# Side-chain preferences of a nanobody against a rust fungus protein

A site that mixes charged and aromatic side chains poses a chemical problem: a binder must cover the nonpolar surface without burying charges that it leaves unpaired. Here that site belonged to a secreted protein of Puccinia striiformis, and the binder was a nanobody. No variant was made or assayed; all structures and binding effects were computed.

Target sequence: MNFSSFSMMLILGLIHCGATYARFPCNNPAYPGPHQATCSRPMKPSDFDPDFPPKKRERWMKSMSIVAPAKPSGGHLTCEHVSIDGHPSEKDKCCKFPKPLEAGNHDNYFNSILATLCYNA

Starting nanobody: QVQLVESGGGLVQAGGSLRLSCGASGTGSNIDVMGWYRQASGKQRELVASISDDGTTRYADSVKGRFTISRDNAKNTVYLQMNSLKPEDTAVYYCKAYLETEMTLSKYWGQGTQVTVSS

Numbering ran sequentially along each chain, without an antibody scheme. The starting binder faced the target's Asp49–Pro53 loop with its framework and all three binding loops (CDRs). CDR3 also reached the target's helical Trp60 and strand residues Met64 and Asn108–Phe110. Each variant was compared with its parent, the best design up to that point.

## CDR2 and CDR3 at the target's loop and strands

The first variant combined p.Ser52Gly in CDR2 with p.Leu105Ile in CDR3. Ser52 had grazed target Pro53, while Leu105 had packed against target Phe52, Trp60 and Met64. Predicted binding was preserved, and the parent was retained. Gly52 made no lasting contact, and Ile105 exchanged target Phe52 for Phe110, perhaps an even trade of nonpolar surface.

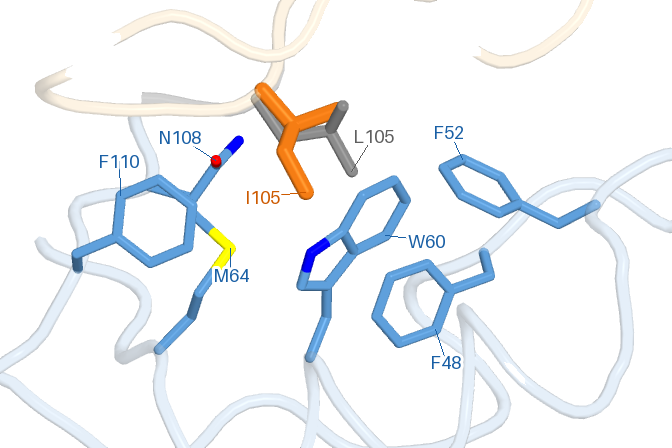
The p.Leu105Ile site, with the old side chain in gray, the new in orange, and target residues including Phe52, Trp60, Met64 and Phe110 in blue. Throughout, dashed lines are the polar contacts of just the one model drawn; a bond that most other predictions lack is treated as absent in the text.

Next came p.Arg58Lys in CDR2 and p.Thr101Asn in CDR3, at residues that had only brushed the target's Pro50–Pro54 stretch and Phe110, respectively. With these in place, the modelled binder plausibly bound about as well, and the parent stayed. Lys58 hydrogen-bonded to the backbone of target Pro50, to no evident net benefit, while Asn101 remained peripheral.

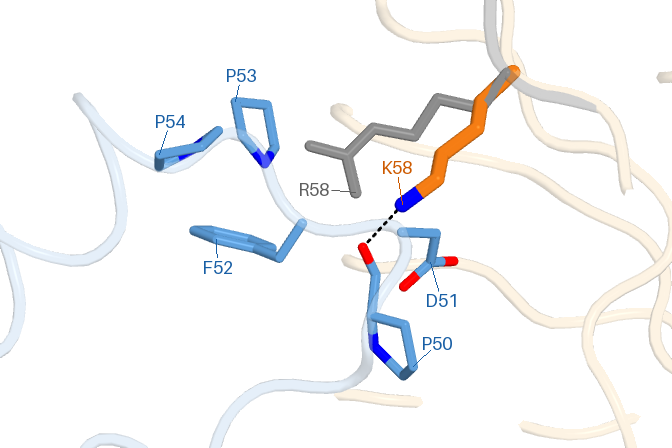
The p.Arg58Lys site beside target Pro50, Asp51 and Pro53.

The pair p.Asp53Asn and p.Leu105Gly replaced a CDR2 salt-bridge partner of target Lys56 and the leucine lying against target Phe52, Trp60 and Met64. Predicted affinity improved, and this variant became the parent. Asn53 had no stable contact, but Gly105 made backbone hydrogen bonds with target Asn108, and binder Glu100 now paired with target Lys56 and hydrogen-bonded to Trp60. These polar contacts may have offset the lost packing, although neither mutation was isolated.

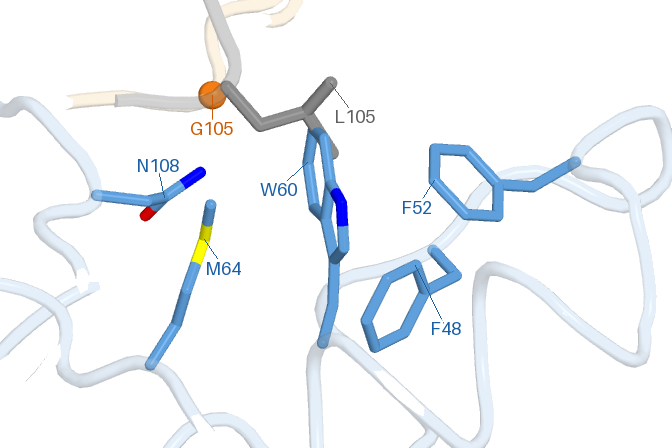
The p.Leu105Gly site with target Phe52, Trp60, Met64 and Asn108.

On this parent, p.Arg58Lys was paired with p.Tyr98Val in CDR3. Arg58 had hydrogen-bonded to the backbone of target Pro50; Tyr98 had hydrogen-bonded to target Asp49 and packed on Asp49 and Phe52. The variant was a stronger predicted hit and was carried forward. Lys58 kept its hydrogen bond and added packing on target Asp51, while Val98 touched only Phe52. A smaller side chain may have let the target loop settle better, though the lysine could also have contributed in this background.

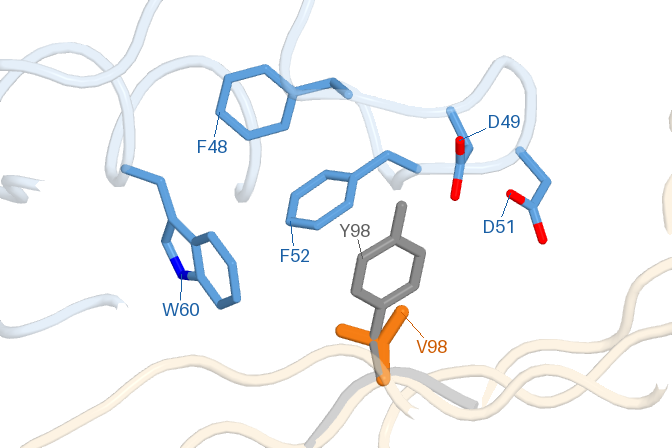
The p.Tyr98Val site with target Asp49, Asp51 and Phe52.

## Around target Asp51, Phe52 and Trp60

The mutations p.Ser50His and p.Gly105Met enlarged a CDR2 serine that had rested on target Asp51 and the glycine bonded to target Asn108. Predicted binding was greatly diminished, and the variant was dropped. Met105 packed on target Phe48, Trp60 and Met64, and His50 contacted Asp51 and Pro53. However, binder Lys96 lost its salt bridge to target Asp51, and Lys58 its hydrogen bond to Pro50. The histidine may have crowded this polar network.

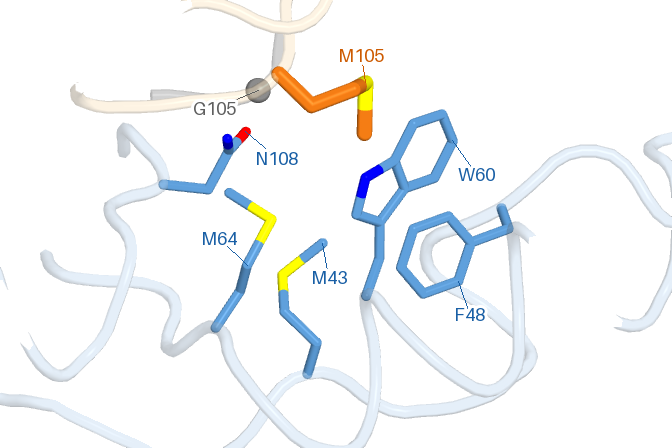
The p.Gly105Met site with target Phe48, Trp60 and Met64.

Both p.Asp32Glu in CDR1 and p.Val98Ile added a carbon, to residues that had paired with target Lys56 and packed on target Phe52, respectively. The modelled binder plausibly bound much as before, so the parent was kept. Glu32 maintained the salt bridge and Ile98 also reached target Trp60, suggesting that both positions had a little room to spare.

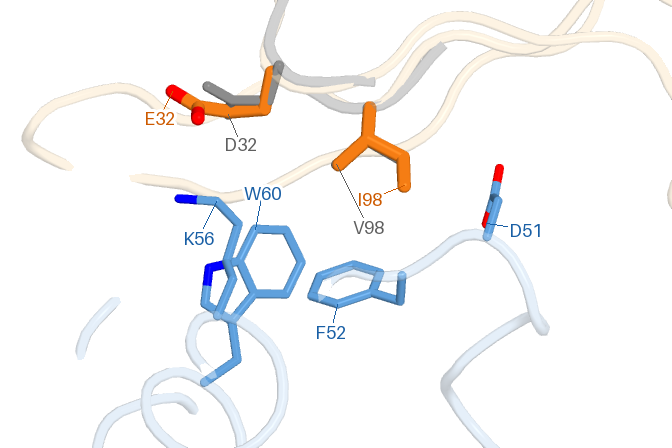
The p.Val98Ile and p.Asp32Glu sites with target Phe52, Lys56 and Trp60.

The following variant carried p.Asp32Gln and p.Gly105Leu, where the aspartate had paired with target Lys56 and the glycine had bonded to target Asn108. These mutations raised predicted affinity, giving a new parent. Gln32 gave up the salt bridge and packed on target Phe52 and Trp60, while the restored Leu105 covered Phe52, Trp60 and Met64 and kept a hydrogen bond to Asn108. Joint coverage of the aromatic patch was a likely reason. Since leucine's earlier removal had also accompanied a gain, its value may have depended on its neighbors.

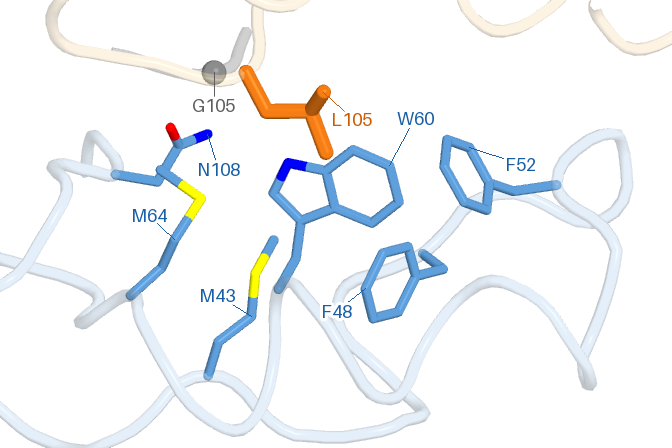
The p.Gly105Leu site with target Phe52, Trp60, Met64 and Asn108.

In CDR2, p.Ser50Trp and p.Ser52Pro replaced serines that had, respectively, hydrogen-bonded to the backbone of target Asp51 and packed on target Pro53 and Lys56. This was a far weaker predicted hit and was discarded. Trp50 lay against target Asp49, Asp51 and Phe52 without the hydrogen bond, and Pro52 touched only Pro53. Framework Tyr37 lost its hold on target Asp51, suggesting that the bulky indole had displaced the loop.

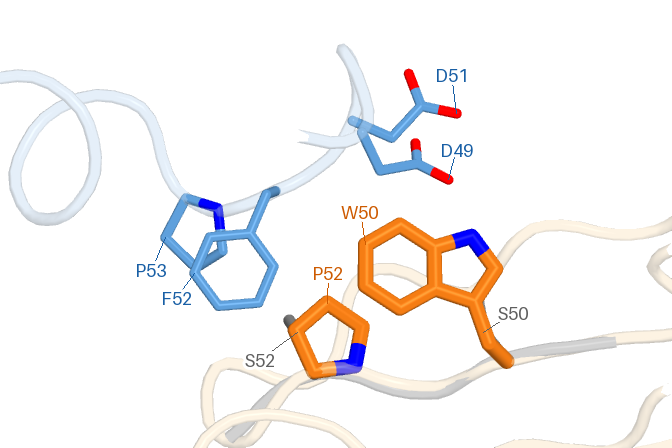
The p.Ser50Trp and p.Ser52Pro sites with target Asp49, Asp51, Phe52 and Pro53, the old binder superposed on the new pose.

The serine against target Asp51 changed again with p.Ser50His, accompanied by p.Asp54Tyr at a CDR2 residue that had scarcely reached target Lys56. Predicted binding fell sharply, and the parent stood. No reliable binding geometry emerged, so contacts could not be assigned. Crowding at binder position 50 was again plausible, but the tyrosine's share was unknown.

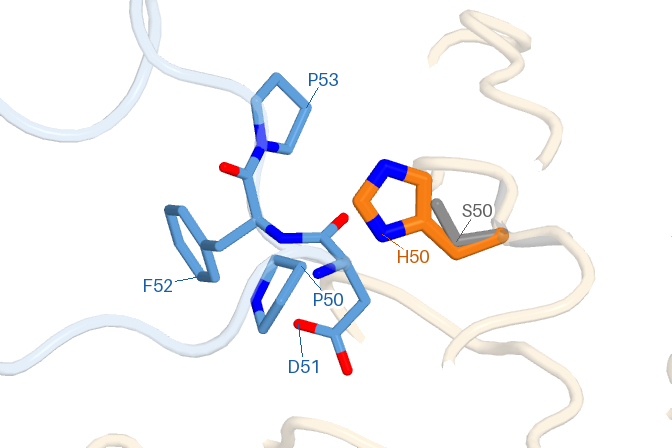
The p.Ser50His site near target Pro50, Asp51 and Phe52, the variant superposed on the earlier design's pose.

Another variant joined p.Asp54Lys, at that marginal contact with target Lys56, to p.Leu105Ile, at the leucine covering target Phe52, Trp60 and Met64. With these in place, the modelled binder plausibly bound worse and was not kept. Lys54 found no steady partner, and Ile105 again missed target Phe52, as now did binder Gln32 and Val33. Isoleucine had been tolerated in the first variant, so the loss may have reflected the changed background or the added positive charge near target Lys56.

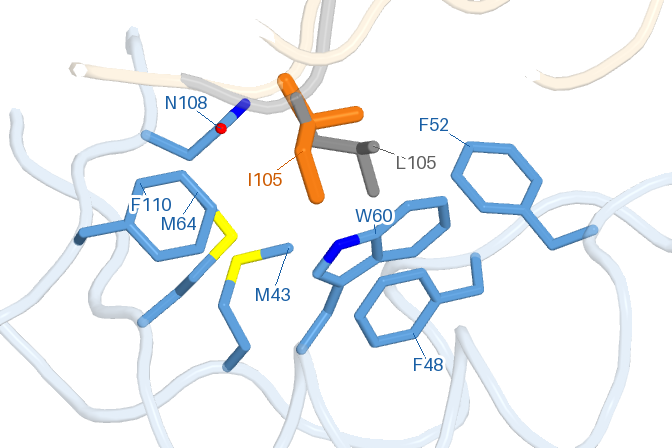
The p.Leu105Ile site with target Phe52, Trp60, Met64 and Phe110.

The serines contacting target Asp51, Pro53 and Lys56 were next replaced through p.Ser50Asn and p.Ser52Pro. Predicted affinity weakened greatly, leaving the parent in place. Asn50 kept the hydrogen bond to the backbone of target Asp51 but not the packing, and Pro52 lost Lys56. Even a modest enlargement at binder position 50 may have been too much, although proline could also have strained CDR2.

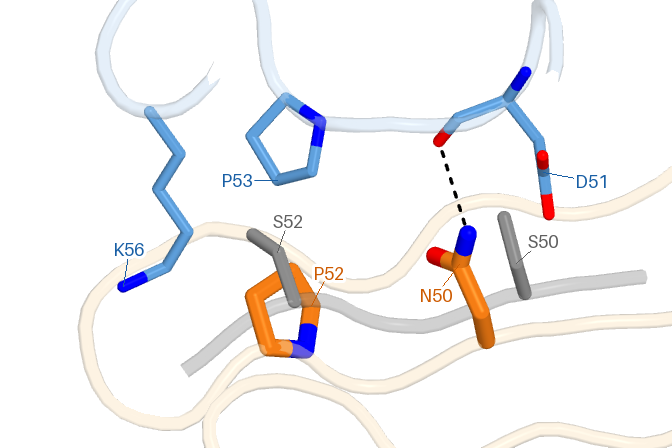
The p.Ser52Pro and p.Ser50Asn sites with target Asp51, Pro53 and Lys56.

## CDR3 along the target's Asn108–Phe110 strand

The mutations p.Thr101Ser and p.Thr104Ser each removed a methyl group. Thr101 had skimmed target Phe110, and Thr104 had packed on target Asn108 and Tyr109. The variant was a weaker predicted hit and was set aside. Ser101 stayed marginal, Ser104 lost target Tyr109, and binder Leu105 lost target Phe52. The methyl of Thr104 may have helped seat this segment.

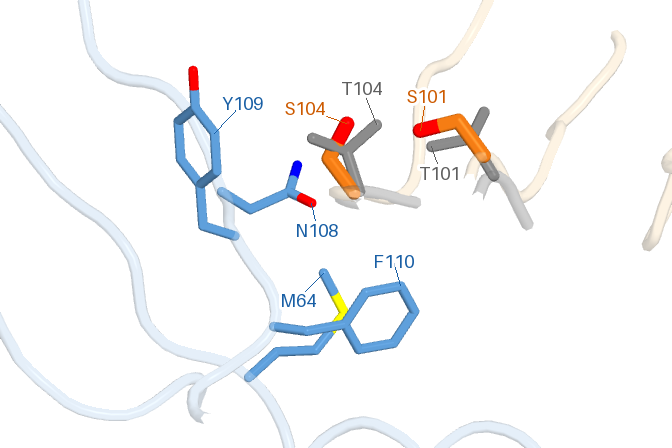
The p.Thr104Ser and p.Thr101Ser sites with target Asn108, Tyr109 and Phe110.

Nearby, p.Glu100Met and p.Met103Phe replaced a glutamate now paired with target Arg59 and a methionine packed on target Pro98, Tyr109 and Ile113. Predicted binding was diminished, and the parent remained. Phe103 kept the same partners, including a backbone hydrogen bond with target Phe110. Met100 packed on target Trp60 and Phe110 but could not form the salt bridge, a plausible cost. Binder Lys58 also approached the like-charged target Arg57.

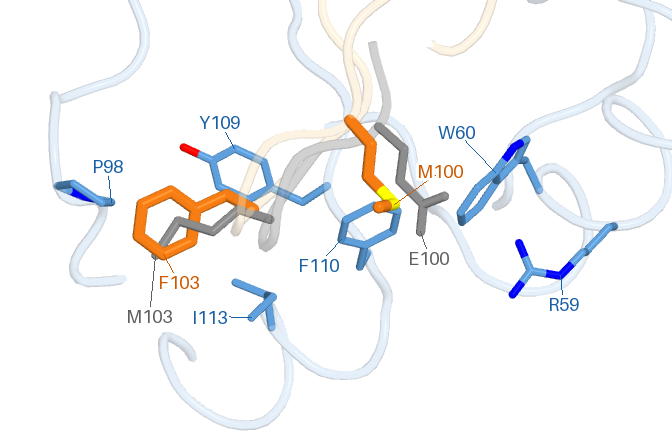
The p.Met103Phe and p.Glu100Met sites with target Arg59, Trp60, Pro98, Tyr109 and Ile113.

The pair p.Thr104Ile and p.Lys107Arg altered the threonine on target Asn108 and Tyr109 and a lysine paired with target Asp49. So modified, the modelled binder plausibly bound far worse and was rejected. Ile104 kept its packing partners, while Arg107 kept the salt bridge and added a hydrogen bond to the backbone of target Asp47. The contacts did not explain the loss.

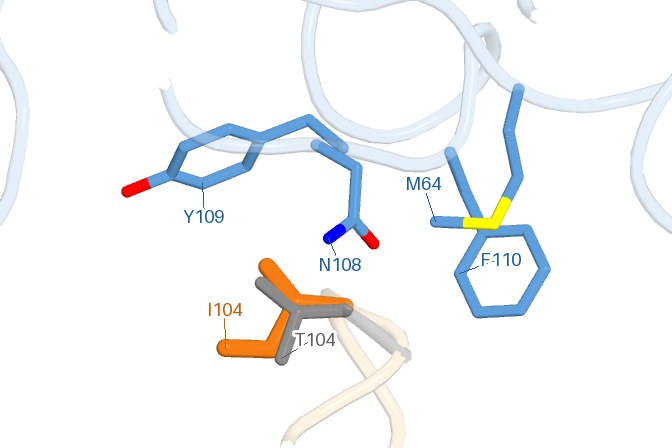
The p.Thr104Ile site with target Asn108, Tyr109 and Phe110.

## The target's acidic loop and adjoining aromatic patch

In CDR3, p.Lys96His and p.Leu105Asp replaced the lysine bridging target Asp49 and Asp51 and the leucine on target Phe52, Trp60 and Met64. Predicted affinity dropped steeply, and the parent was retained. The complex could not be modelled with confidence. Either change could have been responsible: a short, largely neutral histidine poorly compensates carboxylates, and aspartate is costly to bury against nonpolar side chains.

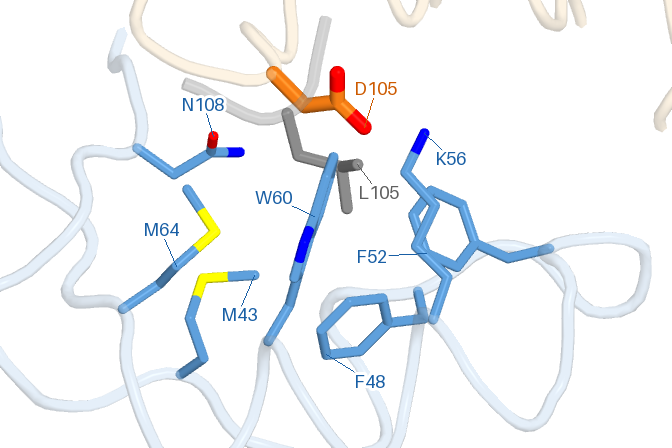
The p.Leu105Asp site with target Phe52, Trp60 and Met64.

The mutation p.Val33Trp, at a CDR1 residue packed on target Asp51 and Phe52, was combined with p.Ser52Pro, at the serine against target Pro53 and Lys56. This was a weaker predicted hit and was not adopted. Trp33 packed on target Asp49 and Phe52, Pro52 again lost Lys56, and binder Tyr37 switched its hydrogen bond from target Asp51 to Asp49. The larger side chain may have shifted the loop, though proline's contribution could not be separated.

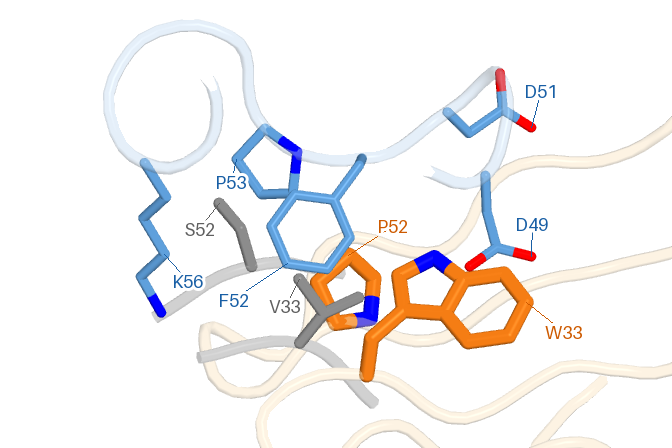
The p.Val33Trp and p.Ser52Pro sites with target Asp49, Asp51, Phe52, Pro53 and Lys56.

## The interface as a whole

The best design carried p.Asp32Gln, p.Asp53Asn, p.Arg58Lys and p.Tyr98Val, with Leu105 restored. It had a confidently modelled interface and was predicted to bind far better than the starting nanobody.

Final nanobody: QVQLVESGGGLVQAGGSLRLSCGASGTGSNIQVMGWYRQASGKQRELVASISNDGTTKYADSVKGRFTISRDNAKNTVYLQMNSLKPEDTAVYYCKAVLETEMTLSKYWGQGTQVTVSS

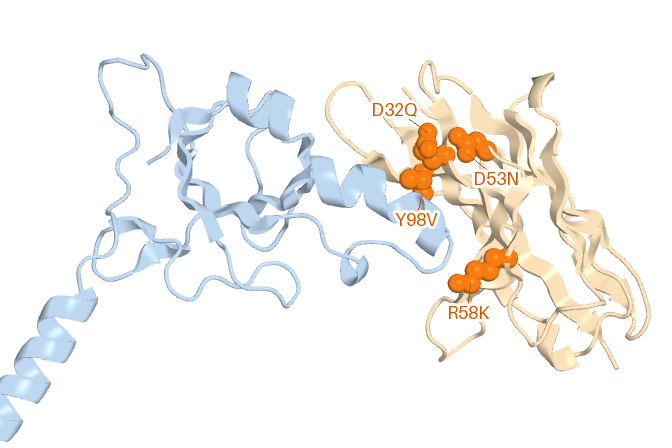
The final complex, with the target in pale blue, the binder in pale orange, and side chains differing from the start as orange spheres.

Because mutations came in pairs, individual preferences remained inferences. At the target's Asp49–Asp51 loop, the predictions favored binder lysines at 96 and 107 for charge pairing, with hydrogen bonds from Tyr37, Lys58 and a small Ser50. Over target Phe52, Trp60 and Met64, they favored uncharged side chains of moderate size: Gln32, Val33, Val98 and Leu105. Target Lys56 did not appear to need an acidic partner, being met by binder Ser52 and a hydrogen bond from Asn53, whereas target Arg59 was paired with binder Glu100. Along the target's Asn108–Phe110 strand, the favored arrangement combined backbone hydrogen bonds with packing by binder Met103 and Thr104.

The predictions argued most consistently against larger residues at binder position 50 and proline at 52. With less evidence, they also disfavored bulk at 33, replacing Thr104 or Lys107, removing the charge at 96 or 100, and placing a charge at 105.